Client: A phenylalanine on one strand stands out at this site, among leucines and many acidic side chains. The target is a Knr4/Smi1-like domain-containing protein: MRLTLEESEQALSVQELNEFQEKFNVQLPTAFREFYLKHNGGDLSERCSENEFLLGGFTPIKYGNAPIEVVYRDLVDDIPSLKGMIPFAYDQGGNSFLLSLKEDDFENIYLYLMDEEDLAFVCESFEEFLAELTSQ

The starting design is an 88-residue minibinder: GLTIRYDGDRNELVAEYRGYRITIRRDGDRYRVLASPLPEAIAADPSPEGYERALSRATRIILRIRNEIRKFRKANPDSEDFTITVDV

Computed backbone of the complex, before any changes:
Amino acid sequence: MRLTLEESEQALSVQELNEFQEKFNVQLPTAFREFYLKHNGGDLSERCSENEFLLGGFTPIKYGNAPIEVVYRDLVDDIPSLKGMIPFAYDQGGNSFLLSLKEDDFENIYLYLMDEEDLAFVCESFEEFLAELTSQ
Amino acid sequence: GLTIRYDGDRNELVAEYRGYRITIRRDGDRYRVLASPLPEAIAADPSPEGYERALSRATRIILRIRNEIRKFRKANPDSEDFTITVDV
């Protein structure tokens, strides 16, 4: 599948991305940083709707009505055990893809299944997530 | 549960289970899993919220199958065949 994003928000500067990174006191994965400098969020186009993860889109940083900072705060307020996990994307069913910044599973990608209140493993890194999404 | 037997000589396996079409396709050394609701699953709750729930269940099916394949291949690294059972 070719990844075509619509409705990306204002492009991030390196400084803006560094400020976001500082909120978590860890170095973000290189693939994550490179992706967000190129595409600050965005929805998958209709022609991409039948993708492997049923991905709906990527959540922007800093800009837009519901950037990652807002989504993260709301998510952790409701579910404190998700602290340290970045909600960078969502599926077509409204579930959140999370990037773990926790020490024991750093970079792992999960999907939080809201109806089941369950955290499902997706893959081991953001780089792998993108590779699986685009190799179709 | 659903038992899936994938013969490594196949390029693709298609199955239907409880209102969902499931496709497993070989892509090099990986297996891609797709799932989509069939009309009967959509018709069970045709509201916009019902459609979102059907897609959420499709994602659940995808991940559970992916994770069972991952476990099987970890235990059987040289096998192109696999047999898994999932509860979805």
């Amino acid at each position: 599948m070719r990844l075509t994003l619509e409705e990306s928000e204002q492009a991030l500067s390196v400084q803006e991305l560094n400020e976001f990174q500082e909120k978590f006191n860890v170095q973000l994965p290189t693939a994550f940083r490179e992706f967000y400098l190129k595409h600050n969020g965005g929805d998958l186009s209709e022609r991409c709707s039948e993708n492997e993860f049923l991905l709906g889109g990527f959540t922007p940083i800093k800009y837009g009505n519901a950037p990652i900072e807002v989504v993260y705060r709301d998510l952790v307020d409701d579910i404190p055990s998700l602290k340290g996990m970045i909600p960078f994307a969502y599926d077509q069913g409204g579930n959140s893809f999370l990037l773990s910044l926790k020490e024991d599973d750093f970079e792992n990608i999960y999907l939080y299944l809201m109806d089941e209140e369950d955290l499902a493993f997706v893959c081991e890194s953001f780089e792998e997530f993108l590779a699986e999404l685009t190799s179709q | 549960g659903l038992t899936i037997r994938y013969d490594g000589d196949r390029n693709e396996l298609v199955a239907e289970y409880r209102g969902y079409r499931i496709t497993i396709r070989r892509d090099g050394d990986r297996y891609r899993v797709l799932a989509s609701p069939l009309p009967e699953a959509i018709a069970a709750d045709p509201s916009p919220e019902g459609y979102e729930r059907a897609l959420s269940r499709a994602t659940r099916i995808i991940l559970r199958i992916r994770n069972e394949i991952r476990k099987f291949r970890k235990a059987n690294p040289d096998s192109e065949d696999f047999t898994i059972t999932v509860d979805v």

Consultant: All structures and binding outcomes here are predicted, not measured. Mutations are in the binder, and the partners I name are the target's. Each variant is compared with the parent, the best design so far.

Client: Could Arg60→Ser cost the binder some of its grip?

Consultant: No, the predicted grip tightens. On the binder's second helix, arginine lies against Leu113 and forms a salt bridge with Glu116. Serine keeps the Leu113 contact and hydrogen-bonds to Glu116, so a compact polar group seems to fit better. Ser60 carries forward.

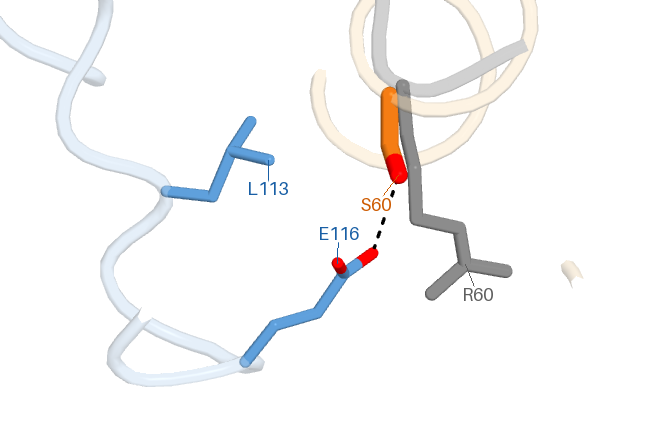
Arg60→Ser beside Leu113 and Glu116, with the old side chain gray, the new one orange and target residues blue. Throughout, dashed lines are the polar contacts of just the one model drawn; the text follows the consensus of the predictions, so the two can differ.

Client: Does the variant with Leu55→Gly and Arg64→Lys retain less affinity?

Consultant: Yes, far less is predicted. Both sit on that helix. Glycine gives up leucine's contact with Gln92, while lysine keeps arginine's salt bridge to Glu116 but drops Asp118. Either could be responsible.

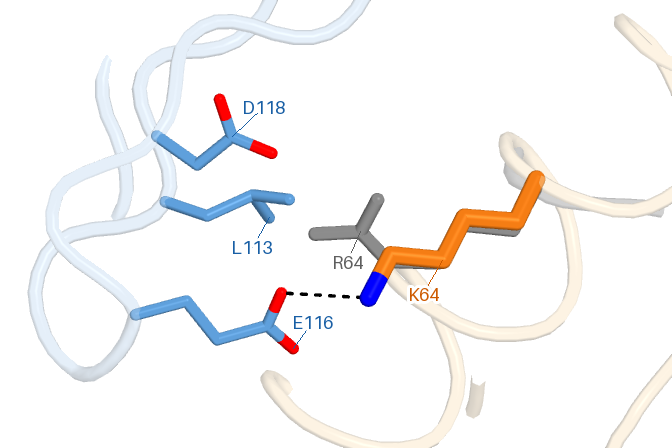
Arg64→Lys with Leu113, Glu116 and Asp118.

Client: My colleague thinks Arg64→Glu binds more poorly. Is that true?

Consultant: Yes, much more poorly in the prediction. The bridges to Glu116 and Asp118 vanish, and those acids probably repel the glutamate.

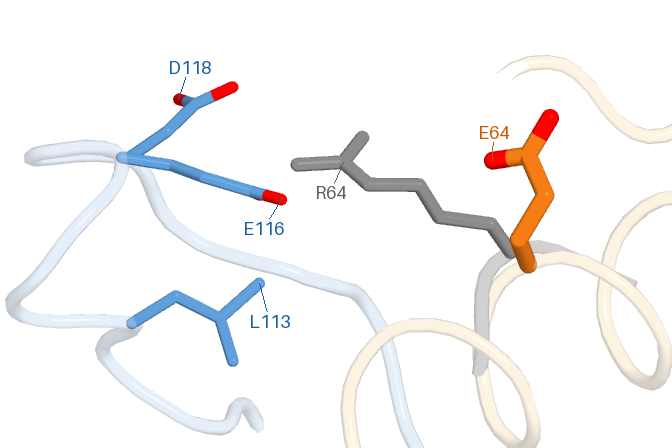
Arg64→Glu with Leu113, Glu116 and Asp118.

Client: Could Arg64→Ile weaken the hold?

Consultant: Yes, the modelled hold loosens sharply. Isoleucine finds no lasting partner. Since it is neutral, losing the salt bridges appears costly even without repulsion.

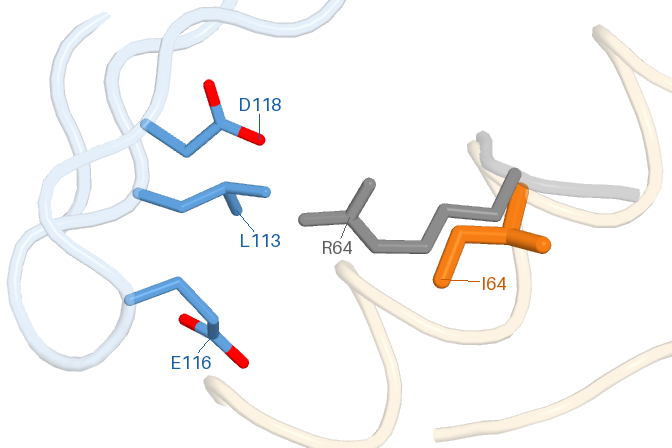
Arg64→Ile with Leu113, Glu116 and Asp118.

Client: Does Arg30→Leu leave less affinity?

Consultant: No, predicted affinity is about the same. On the binder's fourth strand, leucine loses arginine's bridge to Glu132 and adds nothing, so that bridge looks dispensable. The parent stays.

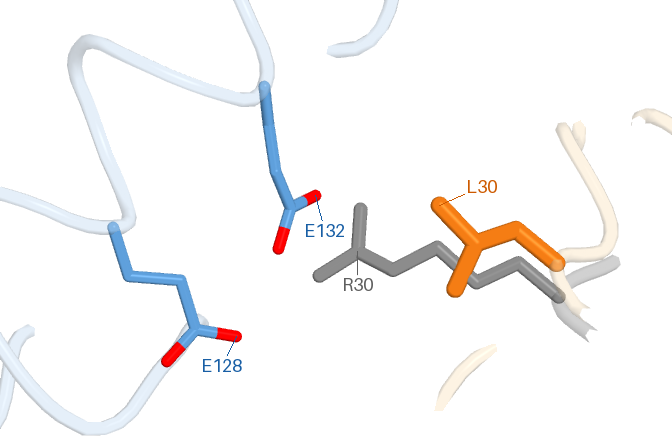
Arg30→Leu with Glu128 and Glu132.

Client: Is my colleague right that Arg70→Glu binds more poorly?

Consultant: Yes, predicted binding is far weaker. Arg70, late in the helix, rests against Phe121. Glutamate loses that contact, and the binder's Asn67 no longer nestles against the residue either. Negative charge near Glu124 may add to the damage.

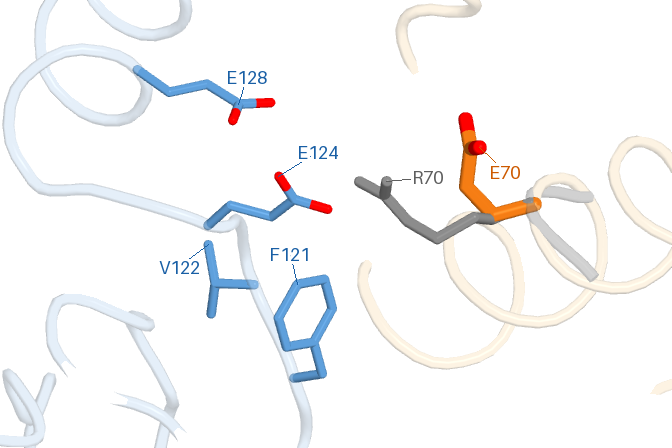
Arg70→Glu with Phe121, Glu124 and Glu128.

Client: Could Leu34→Arg cost some grip?

Consultant: No, the computed grip tightens. On the fourth strand, leucine only grazes the target's Glu52, and arginine only brushes Glu50 and Gln136. Such faint contacts explain little, though positive charge may suit the acidic surroundings. Arg34 joins the parent.

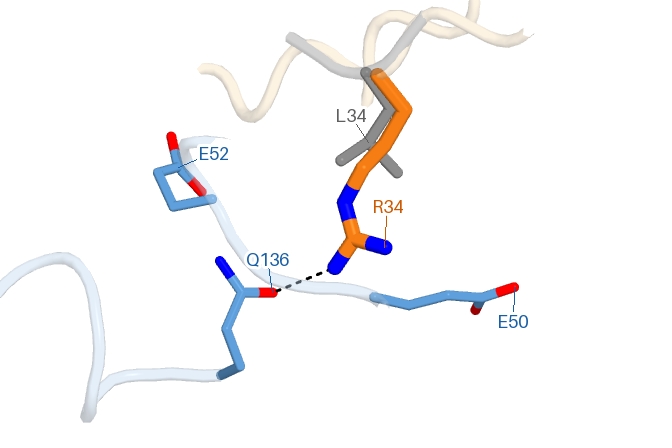
Leu34→Arg with the target's Glu50, Glu52 and Gln136.

Client: Does the Arg66→Gln variant retain less affinity?

Consultant: Yes, far less by prediction. From the helix, Arg66 bridges the target's Glu52 and Glu132, leans on Phe53 and hydrogen-bonds to the Val122 backbone. Shorter, neutral glutamine manages just a hydrogen bond to Glu52. The binder's Arg70 takes over the backbone bond, apparently without compensating.

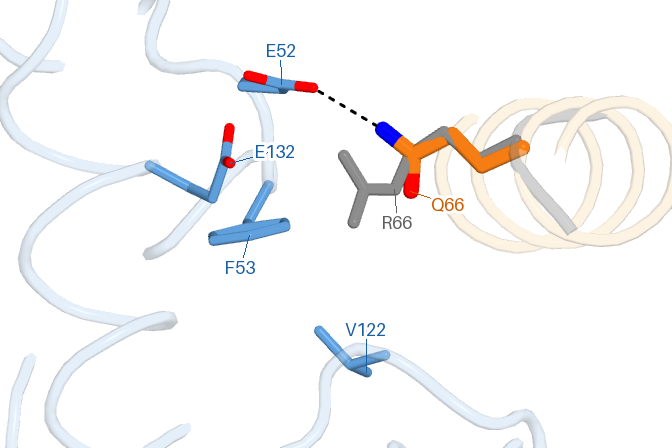
Arg66→Gln with the target's Glu52, Phe53, Val122 and Glu132.

Client: My colleague expects poorer binding from Glu52→Gln, at the binder's own position 52. Do you?

Consultant: No, predicted binding is comparable. Early in the helix, glutamate skims Gln92 and Gly93. Glutamine settles against Gly93, and the binder's Arg34 gains a bridge to the target's Glu52, without clear benefit. The parent is unchanged.

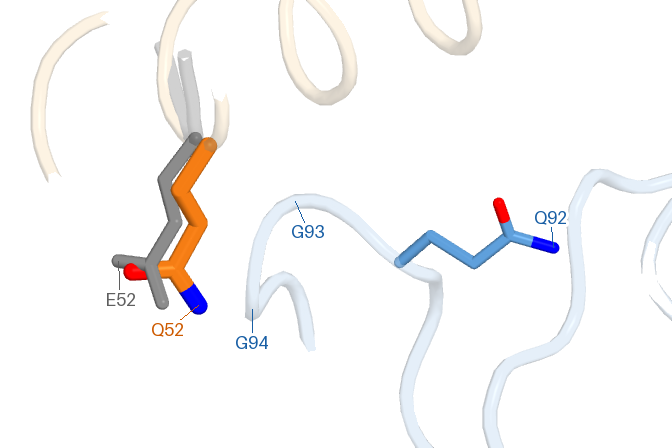
The binder's Glu52→Gln with Gln92, Gly93 and Gly94.

Client: Could Ser60→Arg loosen the grip?

Consultant: Yes, the predicted grip loosens greatly. This reversal trades serine's hydrogen bond to Glu116 for the original salt bridge, still beside Leu113. The contacts don't explain the loss, but confining a long, flexible side chain may cost more than the bridge repays.

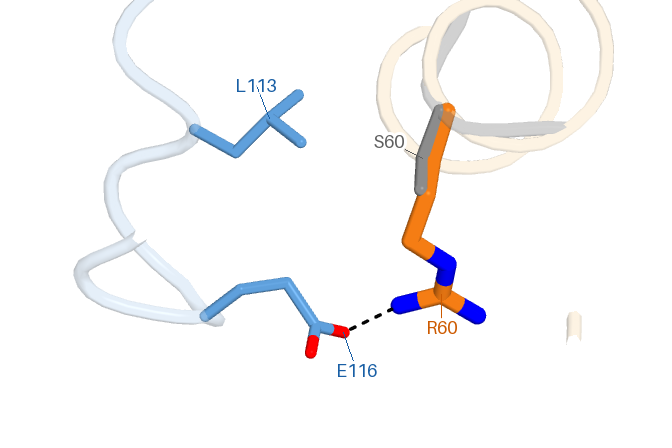
Ser60→Arg with Leu113 and Glu116.

Client: Does Arg30→Lys with Leu63→Ala retain less affinity?

Consultant: Yes, modelled affinity falls steeply. Lysine loses arginine's marginal contacts with Glu132 and Ser135. Leu63, mid-helix, fills a hydrophobic patch of Leu111, Ala120 and Val122 that alanine scarcely reaches. I suspect the alanine, since position 30 tolerates leucine, but this pair cannot establish that.

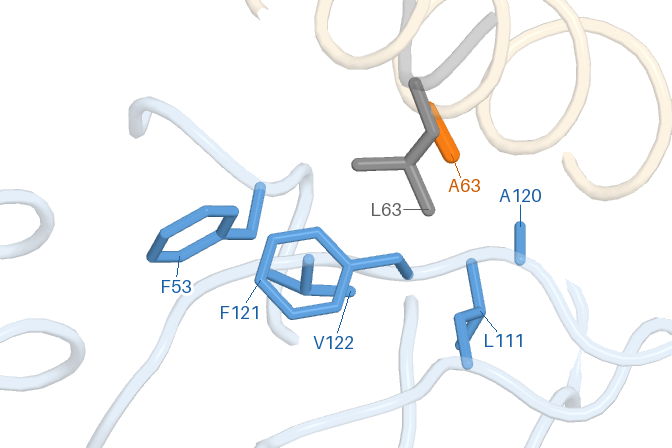
Leu63→Ala with Leu111, Ala120, Phe121 and Val122.

Client: Is my colleague right that Leu55→Gly alone binds more poorly?

Consultant: Yes, far more poorly in the model. The Gln92 contact goes, as does the one between the binder's Ser56 and Gly93. Glycine may also destabilize the helix. This mutation could account for the earlier paired loss, leaving Arg64→Lys unresolved.

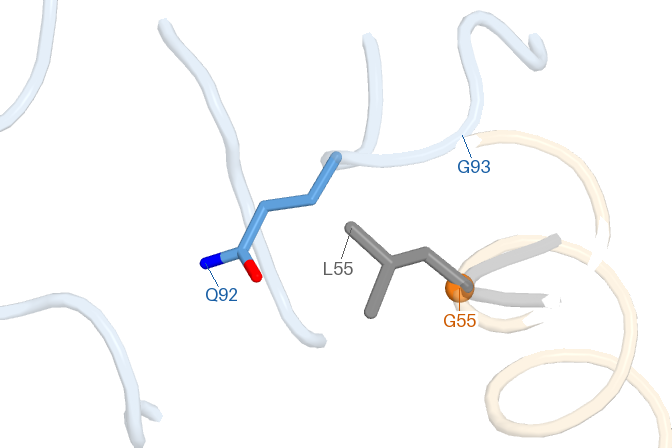
Leu55→Gly with Gln92 and Gly93.

Client: Could Ala58→Val cost some grip?

Consultant: Yes, the predicted grip is much looser. Alanine only grazes Leu54, whereas valine presses against it. That added contact doesn't explain the result; perhaps the branched side chain crowds or strains the helix here.

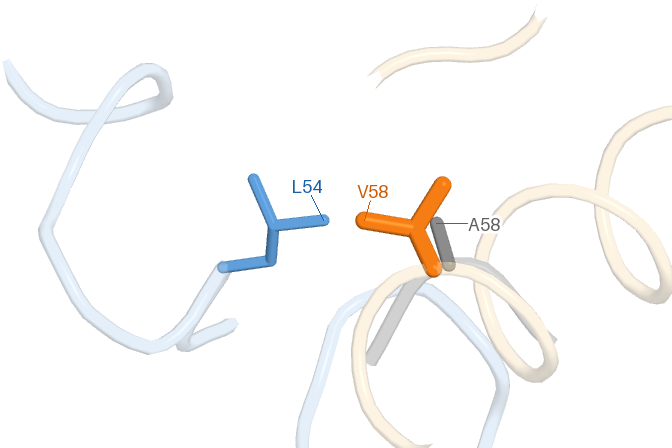
Ala58→Val with Leu54.

Client: Does Ser56→Trp leave less affinity?

Consultant: Yes, far less is expected. Serine on the helix sits against Gly93 and hydrogen-bonds to Asn95. With tryptophan, no reliable binding arrangement emerges, so its contacts are unknown. The ring is plausibly too large.

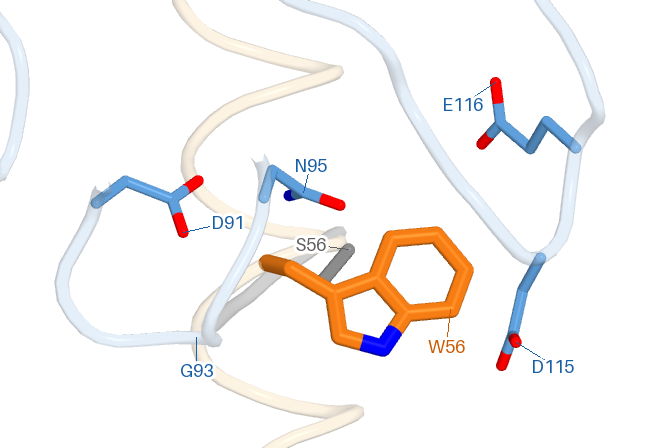
Ser56→Trp with Asp91, Gly93, Asn95 and Asp115.

Client: My colleague thinks Leu63→Ile binds more poorly. What is your view?

Consultant: It is predicted to bind more strongly. Of leucine's partners Leu111, Ala120 and Val122, isoleucine keeps only Val122. Meanwhile the binder's Thr59 shifts from Leu111 to Leu54 and hydrogen-bonds to Asn95. The different branching may let the helix seat better. Ile63 carries forward.

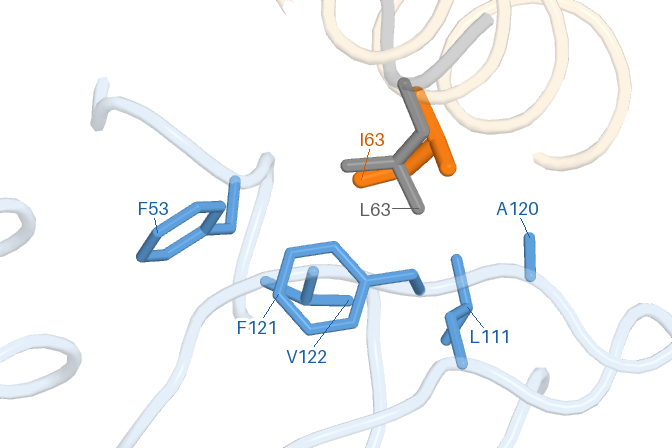
Leu63→Ile with Leu111, Ala120, Phe121 and Val122.

Client: Could the binder's Glu52→Arg with Thr59→Ser weaken the hold?

Consultant: No, the computed hold tightens. Where glutamate hardly meets the target, arginine lies along Gly93, hydrogen-bonds to its backbone and bridges Asp115. Serine keeps threonine's hydrogen bond to Asp91 but gives up Leu54 and Asn95. The binder's Ser56 also gains a bond to Asp115. Charge matching is a plausible reason, though neither mutation is isolated. Both enter the parent.

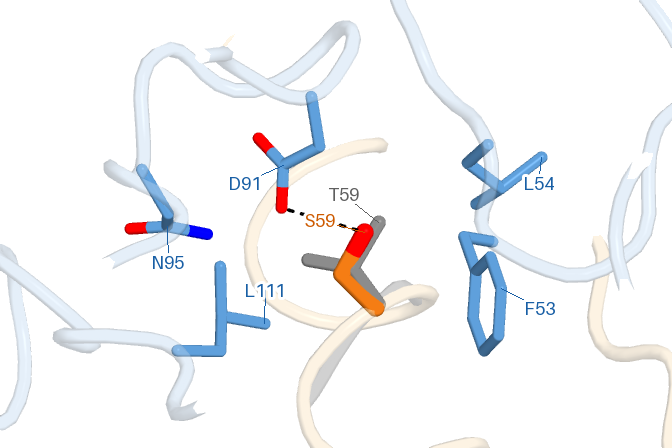
Thr59→Ser with Leu54, Asp91, Asn95 and Leu111.

Client: Does Leu55→Val with Asn67→Asp retain less affinity?

Consultant: No, about the same is predicted. Valine keeps the Gln92 contact and adds Gly93. Farther along the helix, aspartate stays against Phe121 but loses asparagine's hydrogen bond to its backbone. Each may be tolerated, or their effects may cancel. The parent stays.

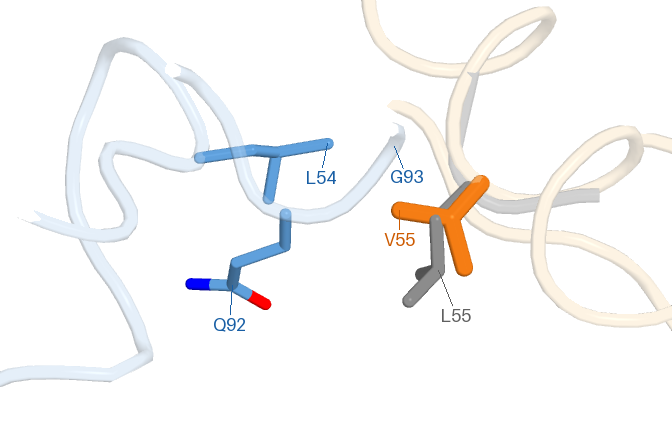
Leu55→Val with Leu54, Gln92 and Gly93.

Client: Is my colleague right to expect poorer binding from Ser60→Thr with Ile63→Val?

Consultant: No, modelled binding is comparable. Threonine touches Leu113 and Glu116 without serine's hydrogen bond. Valine meets Leu113 and Ala120 instead of Leu111, isoleucine's partner in this parent. These modest changes of size seem acceptable together, but neither is kept.

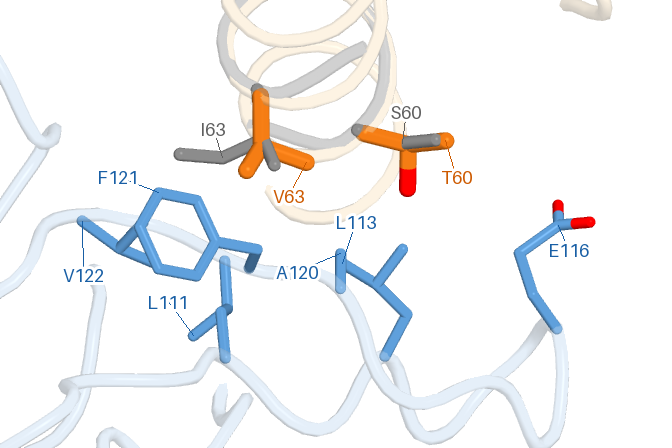
Ser60→Thr and Ile63→Val with Leu111, Leu113, Glu116 and Ala120.

Client: Could Ser59→Arg with Arg64→Lys cost some grip?

Consultant: Yes, the predicted grip loosens greatly. Arg59 replaces serine's hydrogen bond to Asp91 with bonds to the backbone of the target's Glu52 and Phe53, and wedges among Phe53, Leu54, Asp91 and Leu111. The binder's Arg66 loses Phe53 and its Ile63 loses Leu111, suggesting crowding. Lysine again misses Asp118, so the blame cannot be assigned.

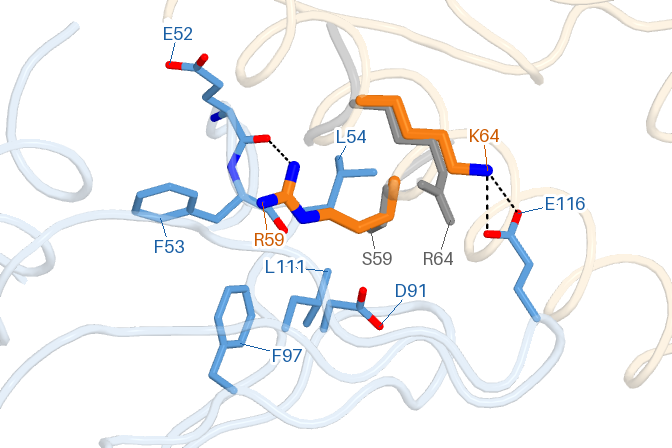
Ser59→Arg and Arg64→Lys with Phe53, Leu54, Asp91, Leu111 and Glu116.

Client: Which design comes out best?

Consultant: The one carrying Leu34→Arg, Glu52→Arg, Thr59→Ser, Arg60→Ser and Leu63→Ile. It is predicted to bind far better than the start, with a confidently modelled interface: GLTIRYDGDRNELVAEYRGYRITIRRDGDRYRVRASPLPEAIAADPSPEGYRRALSRASSIIIRIRNEIRKFRKANPDSEDFTITVDV

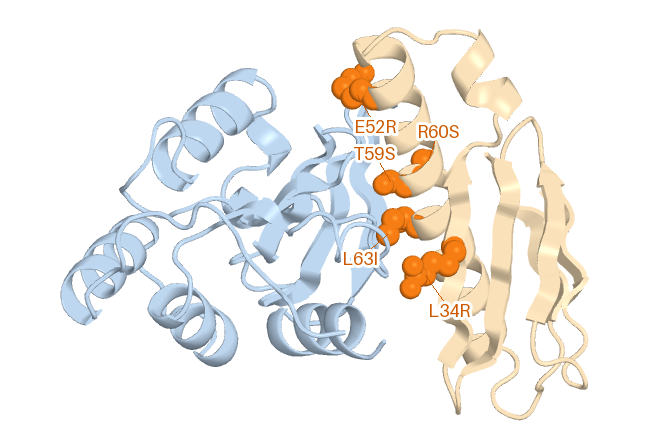
The final complex, with the target pale blue, the binder pale orange and side chains that differ from the start as orange spheres.

Client: What does this target want from a binder?

Consultant: The predictions favor a helix with well-placed arginines: Arg64 for Glu116 and Asp118, Arg66 for the target's Glu52 and Glu132, and Arg70 against Phe121 and Glu124. Arg34 on the strand helps, and the binder's Arg52 may too, while Arg30 looks replaceable.

Among those charges, they favor a branched hydrophobic residue at 63, especially isoleucine, for the patch around Leu111 and Val122, and an aliphatic side chain at 55 against Gln92. Small residues suit the close approaches: alanine at 58, and serine at 56, 60 and probably 59, where hydroxyls can hydrogen-bond.

They disfavor glutamate at 64 or 70, neutral replacements at 64 or 66, glycine at 55, and added bulk such as tryptophan at 56, valine at 58 or arginine at 60. Even on this acidic surface, an arginine appears to help only where it fits.